The target was lipoprotein LpqN from a Polyangiaceae bacterium.

Target sequence: MQTTKLLFAAFALAAAACEPGPTSDVDQRSPDGELPTRTRDVPVSKAIDVTRVVWPERSSIDATTLGRMPEQARTKVGESLVPVMLPRGAGLVEKAVLVVKPAFTAISMTGEAEHAGLTVSVSATRVSHRYADIPKVEGPSRVRGGKPAFVTQNEAIWSVTWFEHGISYVVEVECARPGEDARCADDKFVMSLVEDLTFVGGAFEGGAK

Starting minibinder sequence: MIEILRMGRRYMAFVQISKGEYLAIKLRIHKNGKVSYEVHKASEKDIEITTKELEKILEEVLKKIQ

The predicted pose of the binder on its target:
Amino acid sequence: MQTTKLLFAAFALAAAACEPGPTSDVDQRSPDGELPTRTRDVPVSKAIDVTRVVWPERSSIDATTLGRMPEQARTKVGESLVPVMLPRGAGLVEKAVLVVKPAFTAISMTGEAEHAGLTVSVSATRVSHRYADIPKVEGPSRVRGGKPAFVTQNEAIWSVTWFEHGISYVVEVECARPGEDARCADDKFVMSLVEDLTFVGGAFEGGAK
Amino acid sequence: MIEILRMGRRYMAFVQISKGEYLAIKLRIHKNGKVSYEVHKASEKDIEITTKELEKILEEVLKKIQ
Repeated sequence: MQTTKLLFAAFALAAAACEPGPTSDVDQRSPDGELPTRTRDVPVSKAIDVTRVVWPERSSIDATTLGRMPEQARTKVGESLVPVMLPRGAGLVEKAVLVVKPAFTAISMTGEAEHAGLTVSVSATRVSHRYADIPKVEGPSRVRGGKPAFVTQNEAIWSVTWFEHGISYVVEVECARPGEDARCADDKFVMSLVEDLTFVGGAFEGGAK
Repeated sequence: MIEILRMGRRYMAFVQISKGEYLAIKLRIHKNGKVSYEVHKASEKDIEITTKELEKILEEVLKKIQ
């Protein structure tokens, strides 16, 4: 019995990923099913850890950044059960689109003006997978005042994963022309984006204070 | 129901399994027709899905994208 699977894993927060392999993972599998080298099987039924959200103070909402967002996106921010973090400067949040689910919020931003040719995403989840026989490992990078982070590149997309506000965040940066865009030549731009994130709100439910 | 968020060359699909329970599937459709995907839970409850069920879900997601 062959189960043909195409798996593309961006488990940069996976602690067991102690060595990033080549990022040119193409699914080479024939009908016998196989995984790319950097991809792990993603068991949908493994044990789940749900974390308790730690909400920033409501007074710390960056009203300027929030005000640049489209009205529909602002409404979605208020529905989010995780604290929404977005980049400050102009040119990204103006085209933000959000999908809000009970444990997961995803944001996609299409760059304008000086951010033309960029797509930036921010994802946040209260849910993490726990694998009984895999030890937790801190990411070797540091972001936002010293928090451990994983910084990876896969298929020309830079990703940063870290914990903040009691939940897991992932920021990803993709350039339309990655071989021609200095912003995707190394991790400097994605790291600066992560440092630039600001709190724009949420539902303020289910967390500490 | 299936909700799609485009993220550059990739998509995030949110697939409702039952009331309040979702899968989040990040996927990319390559020029050669192959699909790479990664399944995440967007629900606080454990969800068990067979390989066959997942294949049907992916087919529905791909239809909605196209």

Every structure, and every gain, loss or tie described here, was computed rather than measured.

The first candidate made the swaps K34S, K41N and E44D in the starting design, the initial reference. On the fourth strand, Lys34 had no stable contact and Lys41 lay against the target's Ile48; loop residue Glu44 touched its Val50 and paired with its Arg126. The variant was predicted to bind better and became the reference. The binder shifted, and Asn41 added hydrogen bonds to the backbone of the target's Lys46 and His129, while Ser34 and Asp44 made only glancing contacts. New backbone bonds from the binder's Ala42 and Asp46 may also have helped.

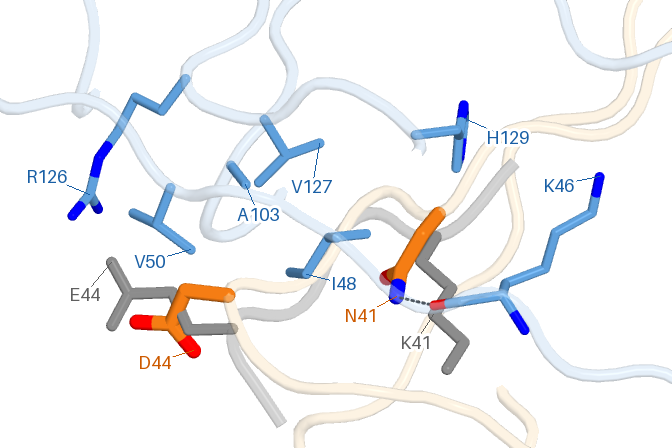
K41N and E44D near the target's Lys46, Ile48, Arg126 and His129, with old side chains gray, new ones orange and target residues blue. Throughout, dashed lines are the polar contacts of just the one model drawn; the text counts only contacts that most of the models share.

Next came I49M, at a loop residue bonded backbone to backbone with the target's Val44. Per the model, the swap probably left recognition intact, and the reference stood. Met49 kept that bond, which needs no particular side chain, and added contact with Val44 to no evident benefit.

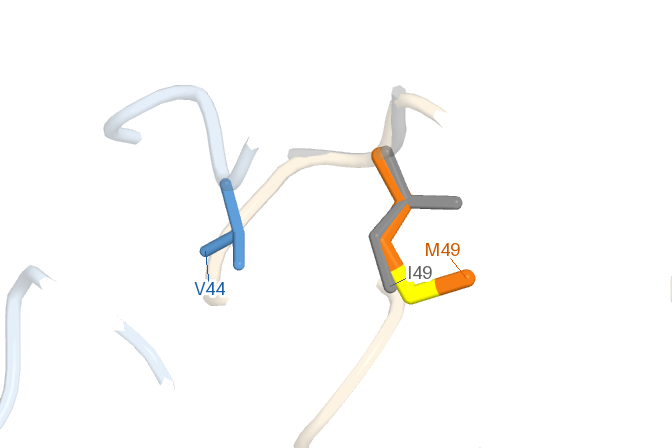
I49M beside the target's Val44.

Another candidate combined E3L, R9M, K26E and T51N. Glu3, Arg9 and Lys26 formed salt bridges with the target's Lys101, Glu174 and Glu172, respectively, and Thr51, in the helix, lay along its Val42 and Val44. Predicted affinity declined sharply, and the swaps were dropped. The model could not place the binder reliably. Removing those charge pairs and setting Glu26 opposite an acid plausibly hurt, though no swap was tested alone.

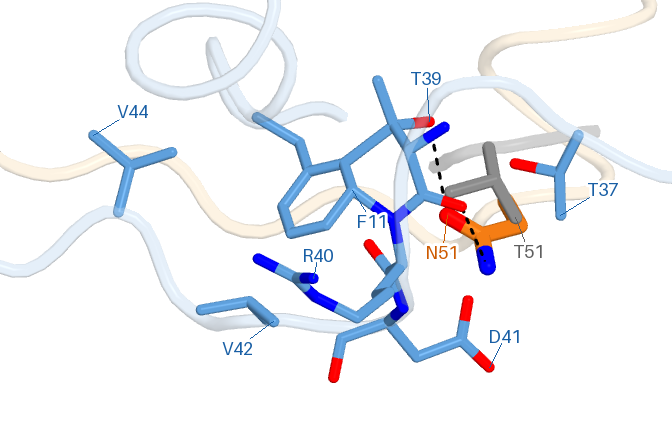
T51N near the target's Asp41, Val42 and Val44.

F14Y was paired with N41L. Phe14, on the second strand, sat among the target's Val99, Lys101, Phe104 and Ala106, while Asn41 bonded to the backbone of its Lys46 and His129. The variant was predicted to bind far worse and was discarded. No dependable pose emerged. A hydroxyl may have suited the largely nonpolar patch poorly, and a leucine side chain could not hydrogen-bond as asparagine had.

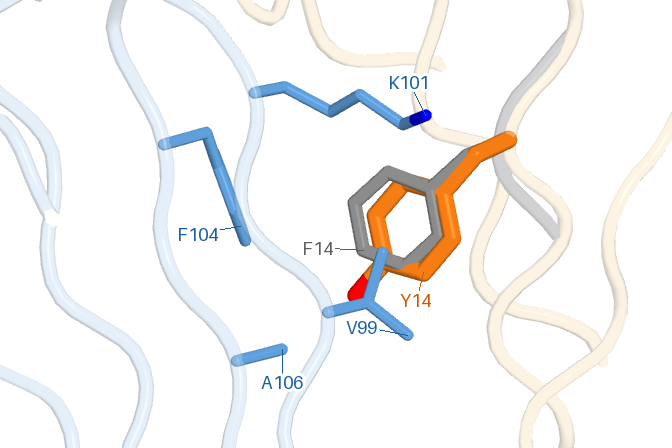
F14Y overlaid on the reference pose, with the target's Val99, Lys101, Phe104 and Ala106.

F14Y was then tried with L5V, at a first-strand leucine resting on the target's Val97, Val99, Ala106 and Ser108. Per the model, the pair probably impaired recognition severely, so the reference stayed. The placement was again uncertain. Tyr14 was common to both losses and therefore suspect, but the shorter Val5 could also have left the same patch underfilled.

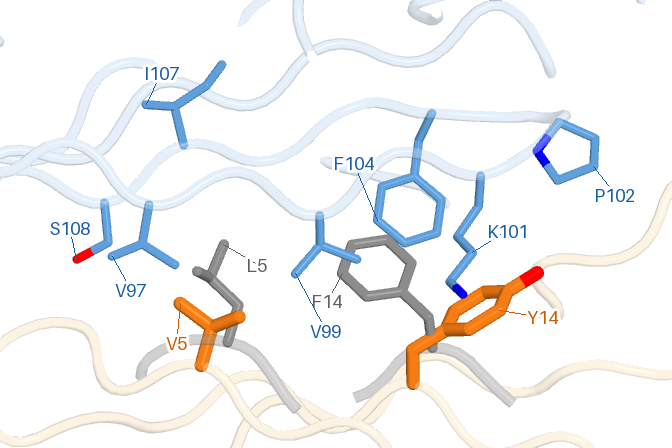
F14Y and L5V near the target's Val97, Val99, Lys101 and Phe104.

The next candidate carried G8N, T51R and E59W. Gly8, in a loop, grazed the target's Thr119 and Glu174. In the helix, Thr51 held a backbone bond to the target's Val42, and Glu59 paired with its Arg29. Predicted affinity declined, and none was kept. In a shifted pose, Asn8 met Glu174, but Arg51 only brushed Val42 and Val44, and Trp59 found no lasting partner. The loosened helix may have outweighed the added contact.

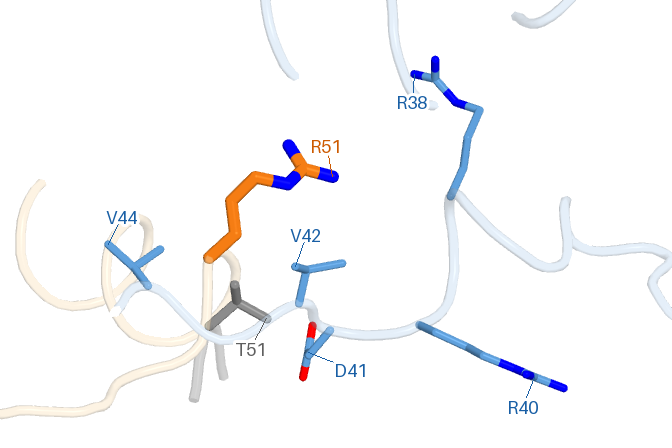
T51R near the target's Arg40, Asp41, Val42 and Val44.

A24I and E55M changed a third-strand alanine touching the target's Phe104 and a helix glutamate touching its Leu35. The variant was predicted to bind much worse and was set aside. It had no trustworthy pose to inspect. The branched isoleucine may have crowded Phe104, although a contribution from Met55 could not be excluded.

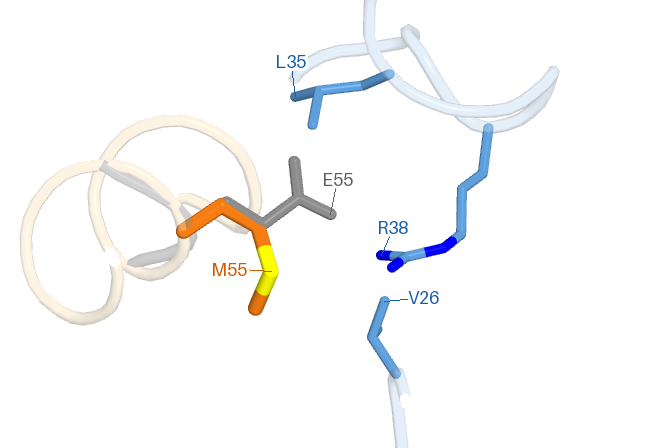
E55M overlaid on the reference pose, with the target's Val26, Leu35 and Arg38.

A42W was tested alone. Loop residue Ala42 nestled against the target's Lys101 and Phe104 and shared a backbone bond with its Ala103. Per the model, the swap probably impaired recognition greatly, and it was rejected. Trp42 reached Phe104 and Ser123, but the Ala103 bond vanished and the binder moved. Its Met12 and Ala24 lost Phe104, and its Phe14 lost Lys101, suggesting that the large ring had pried the surfaces apart.

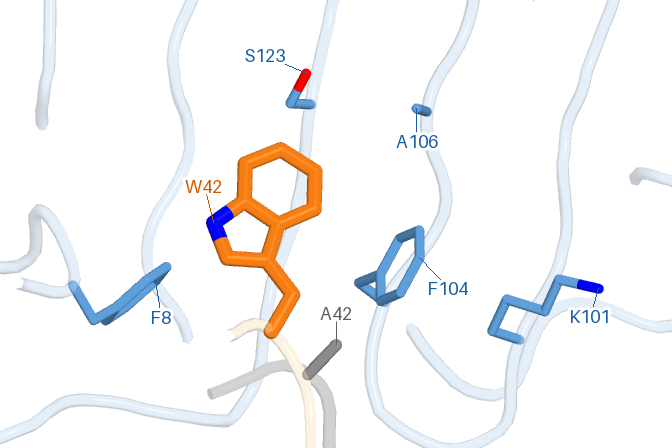
A42W near the target's Lys101, Phe104, Ala106 and Ser123.

D46E lengthened a loop residue that touched the target's Ala47 and hydrogen-bonded to the backbone of its Ile48. Predicted affinity improved, making this candidate the reference. Glu46 gave up the bond and lay against the target's Lys46 and Ile48. The binder's Asp44 and Glu48 gained contact with the target's Val50 and Lys46, respectively, although Asn41 lost Ile48. The extra methylene probably let the loop settle better while keeping its charge.

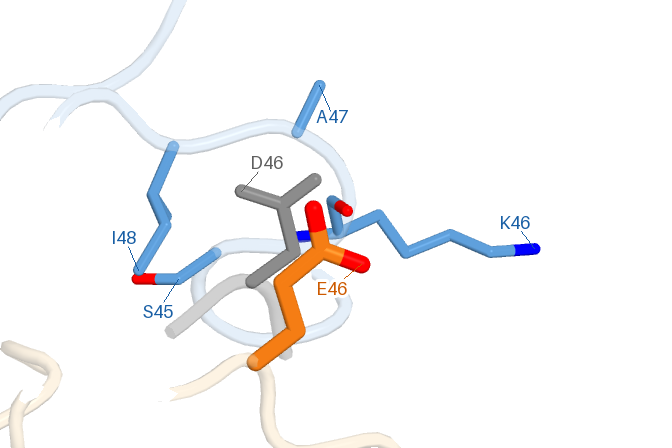
D46E beside the target's Lys46, Ala47 and Ile48.

Y22W and S36K followed. Tyr22, on the third strand, rested on the target's Lys101 and Pro102, and Ser36, on the fourth, hardly reached its Ala9. The variant was predicted to bind better and took over as the reference. Trp22 met the same partners with a broader ring, and Lys36 formed a salt bridge with the target's Glu155. The binder's Thr50 also gained a hydrogen bond to the target's Asp41, while a few nonpolar contacts lapsed. Either swap could have supplied the gain.

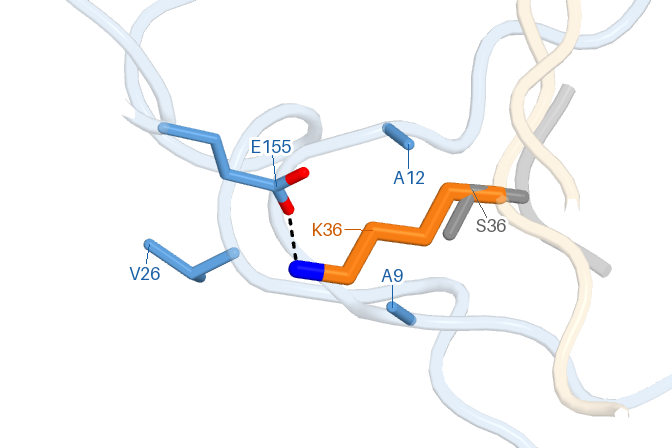
S36K with the target's Ala9, Ala12, Val26 and Glu155.

Y37F removed the hydroxyl from a fourth-strand tyrosine that touched the target's Phe8. Per the model, it probably impaired recognition, so Tyr37 was retained. Phe37 held no persistent target contact. The hydroxyl may have helped position the ring, but the contacts did not show how.

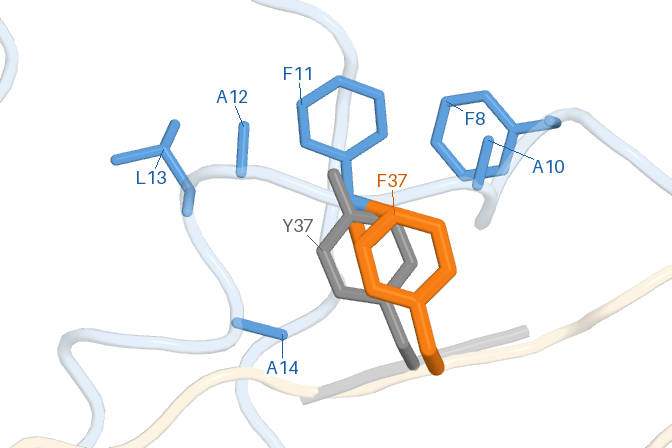
Y37F near the target's Phe8, Phe11 and Ala12.

H30Y, T51Q and K52E were made together. His30, on the third strand, hydrogen-bonded to the target's Glu155, while Thr51 and Lys52 used their backbones to bond with its Val42 and Asp41, respectively. Predicted affinity held roughly steady, and the reference was unchanged. Tyr30 kept the bond and added contact with Glu155, but the pose shifted, Gln51 and Glu52 disengaged, and Thr50 lost its bond to Asp41. Either Tyr30 compensated or these contacts around the helix start mattered only modestly.

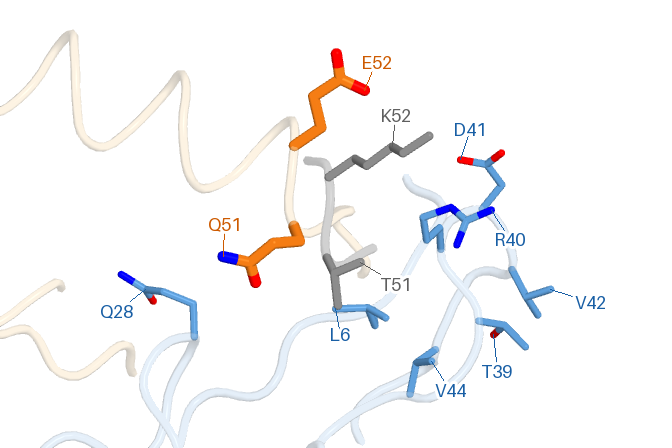
T51Q and K52E near the target's Arg40, Asp41, Val42 and Val44.

S34Q and E38Q altered the fourth strand, where Ser34 skimmed the target's Leu7 and Glu38 had no regular partner. The variant was predicted to bind about as well and was not adopted. With the binder repositioned, Gln34 hydrogen-bonded to the target's Glu34 and Gln38 touched its Ala17. These peripheral contacts apparently added little.

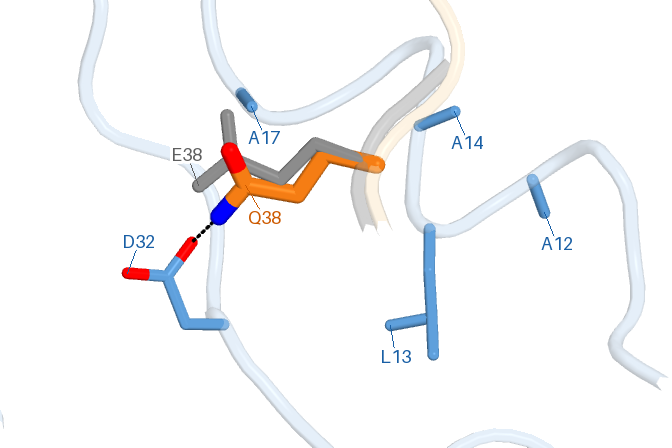
E38Q near the target's Ala14, Ala17 and Asp32.

V35N and T50E replaced a fourth-strand valine lightly touching the target's Leu7 and Phe8 and the loop threonine bonded to its Asp41. Per the model, they probably impaired recognition, and both were dropped. Asn35 met the target's Pro36, but Glu50 lost contact, and the shifted binder shed the backbone bonds from Ile49, Thr51 and Lys52 to the target's Val44, Val42 and Asp41. Repulsion between Glu50 and Asp41 was a plausible cause, though it was not isolated.

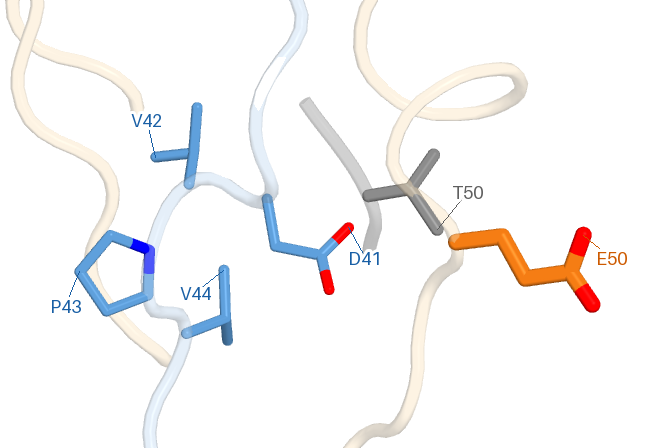
T50E near the target's Asp41, Val42, Pro43 and Val44.

E46L changed the loop glutamate lying against the target's Ile48. Predicted affinity declined, and Glu46 stayed. Leu46 still touched Ile48, but the binder moved, breaking the salt bridge from its Asp44 to the target's Arg126 and the bonds from its Ile49 and Thr50 to the target's Val44 and Asp41. Since aspartate had also been less favored here, both length and charge seemed to help seat the loop.

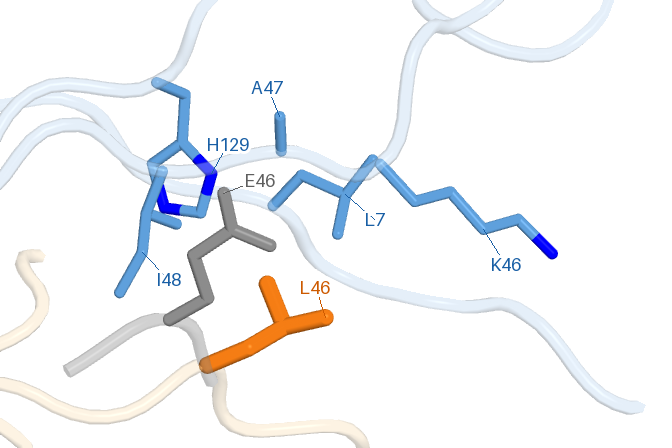
E46L near the target's Lys46, Ala47, Ile48 and His129.

Another candidate joined R9K, E38S, V39T and E59D. Loop residue Arg9 paired with the target's Glu174 and bonded to the backbone of its Cys175 and Ala176; the other three had no stable contacts by this stage. The variant was predicted to bind better and became the reference. Lys9 retained only a backbone bond and nonpolar contact with Glu174, Thr39 grazed the target's Lys46, and Ser38 and Asp59 stayed unengaged. In the shifted pose, the binder's Ala24 lost Phe104, but its His40 gained the target's His129 and a hydrogen bond to Thr125. That reseating may have explained the gain, which could not be assigned to one swap.

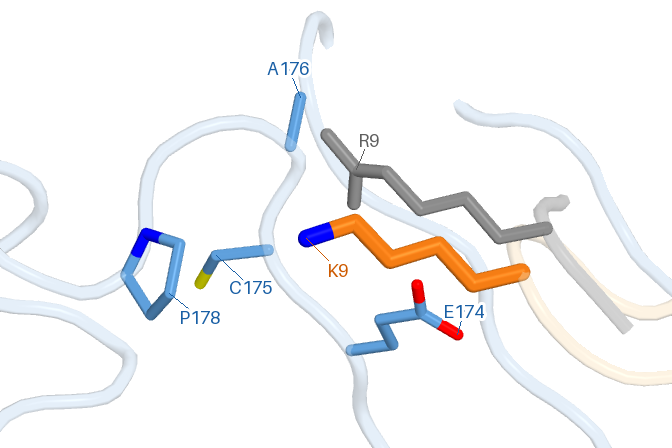
R9K beside the target's Glu174, Cys175 and Ala176.

This candidate was the best overall, carrying R9K, Y22W, K34S, S36K, E38S, V39T, K41N, E44D, D46E and E59D. It had a confidently modelled interface and was predicted to bind far better than the start.

Final sequence: MIEILRMGKRYMAFVQISKGEWLAIKLRIHKNGSVKYSTHNASDKEIEITTKELEKILDEVLKKIQ

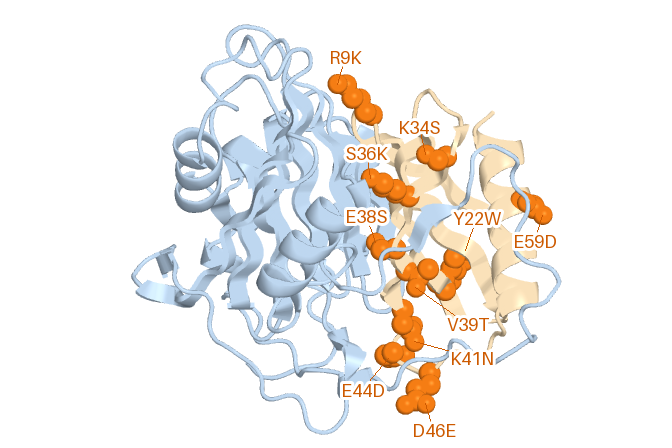
The whole final complex, with the target pale blue, the binder pale orange and side chains that differ from the start as orange spheres.

Overall, the predictions favored nonpolar Leu5, Met12 and Phe14 over the target's patch of Val97, Val99, Phe104 and Ala106, an aromatic at binder position 22 against the target's Lys101 and Pro102, and a small residue at binder position 42. They also favored matched charges, although these were not tested singly: the binder's Arg10 and Lys26 faced Glu172, its Arg28 and Lys36 faced Glu155, its Glu3 faced Lys101, and its Asp44 faced Arg126. The best design further relied on His40 against the target's Thr125 and His129, polar Asn41 and acidic Glu46 beside its Ile48, and backbone bonds from binder residues 49 to 52 along its Asp41 to Val44.

The clearest changes to avoid, each disfavored alone, were tryptophan at binder position 42, leucine at 46 and phenylalanine at 37. Tyrosine at 14, added bulk at 24 and glutamate at 26 or 50 were also suspect, though only as parts of combinations predicted to bind worse.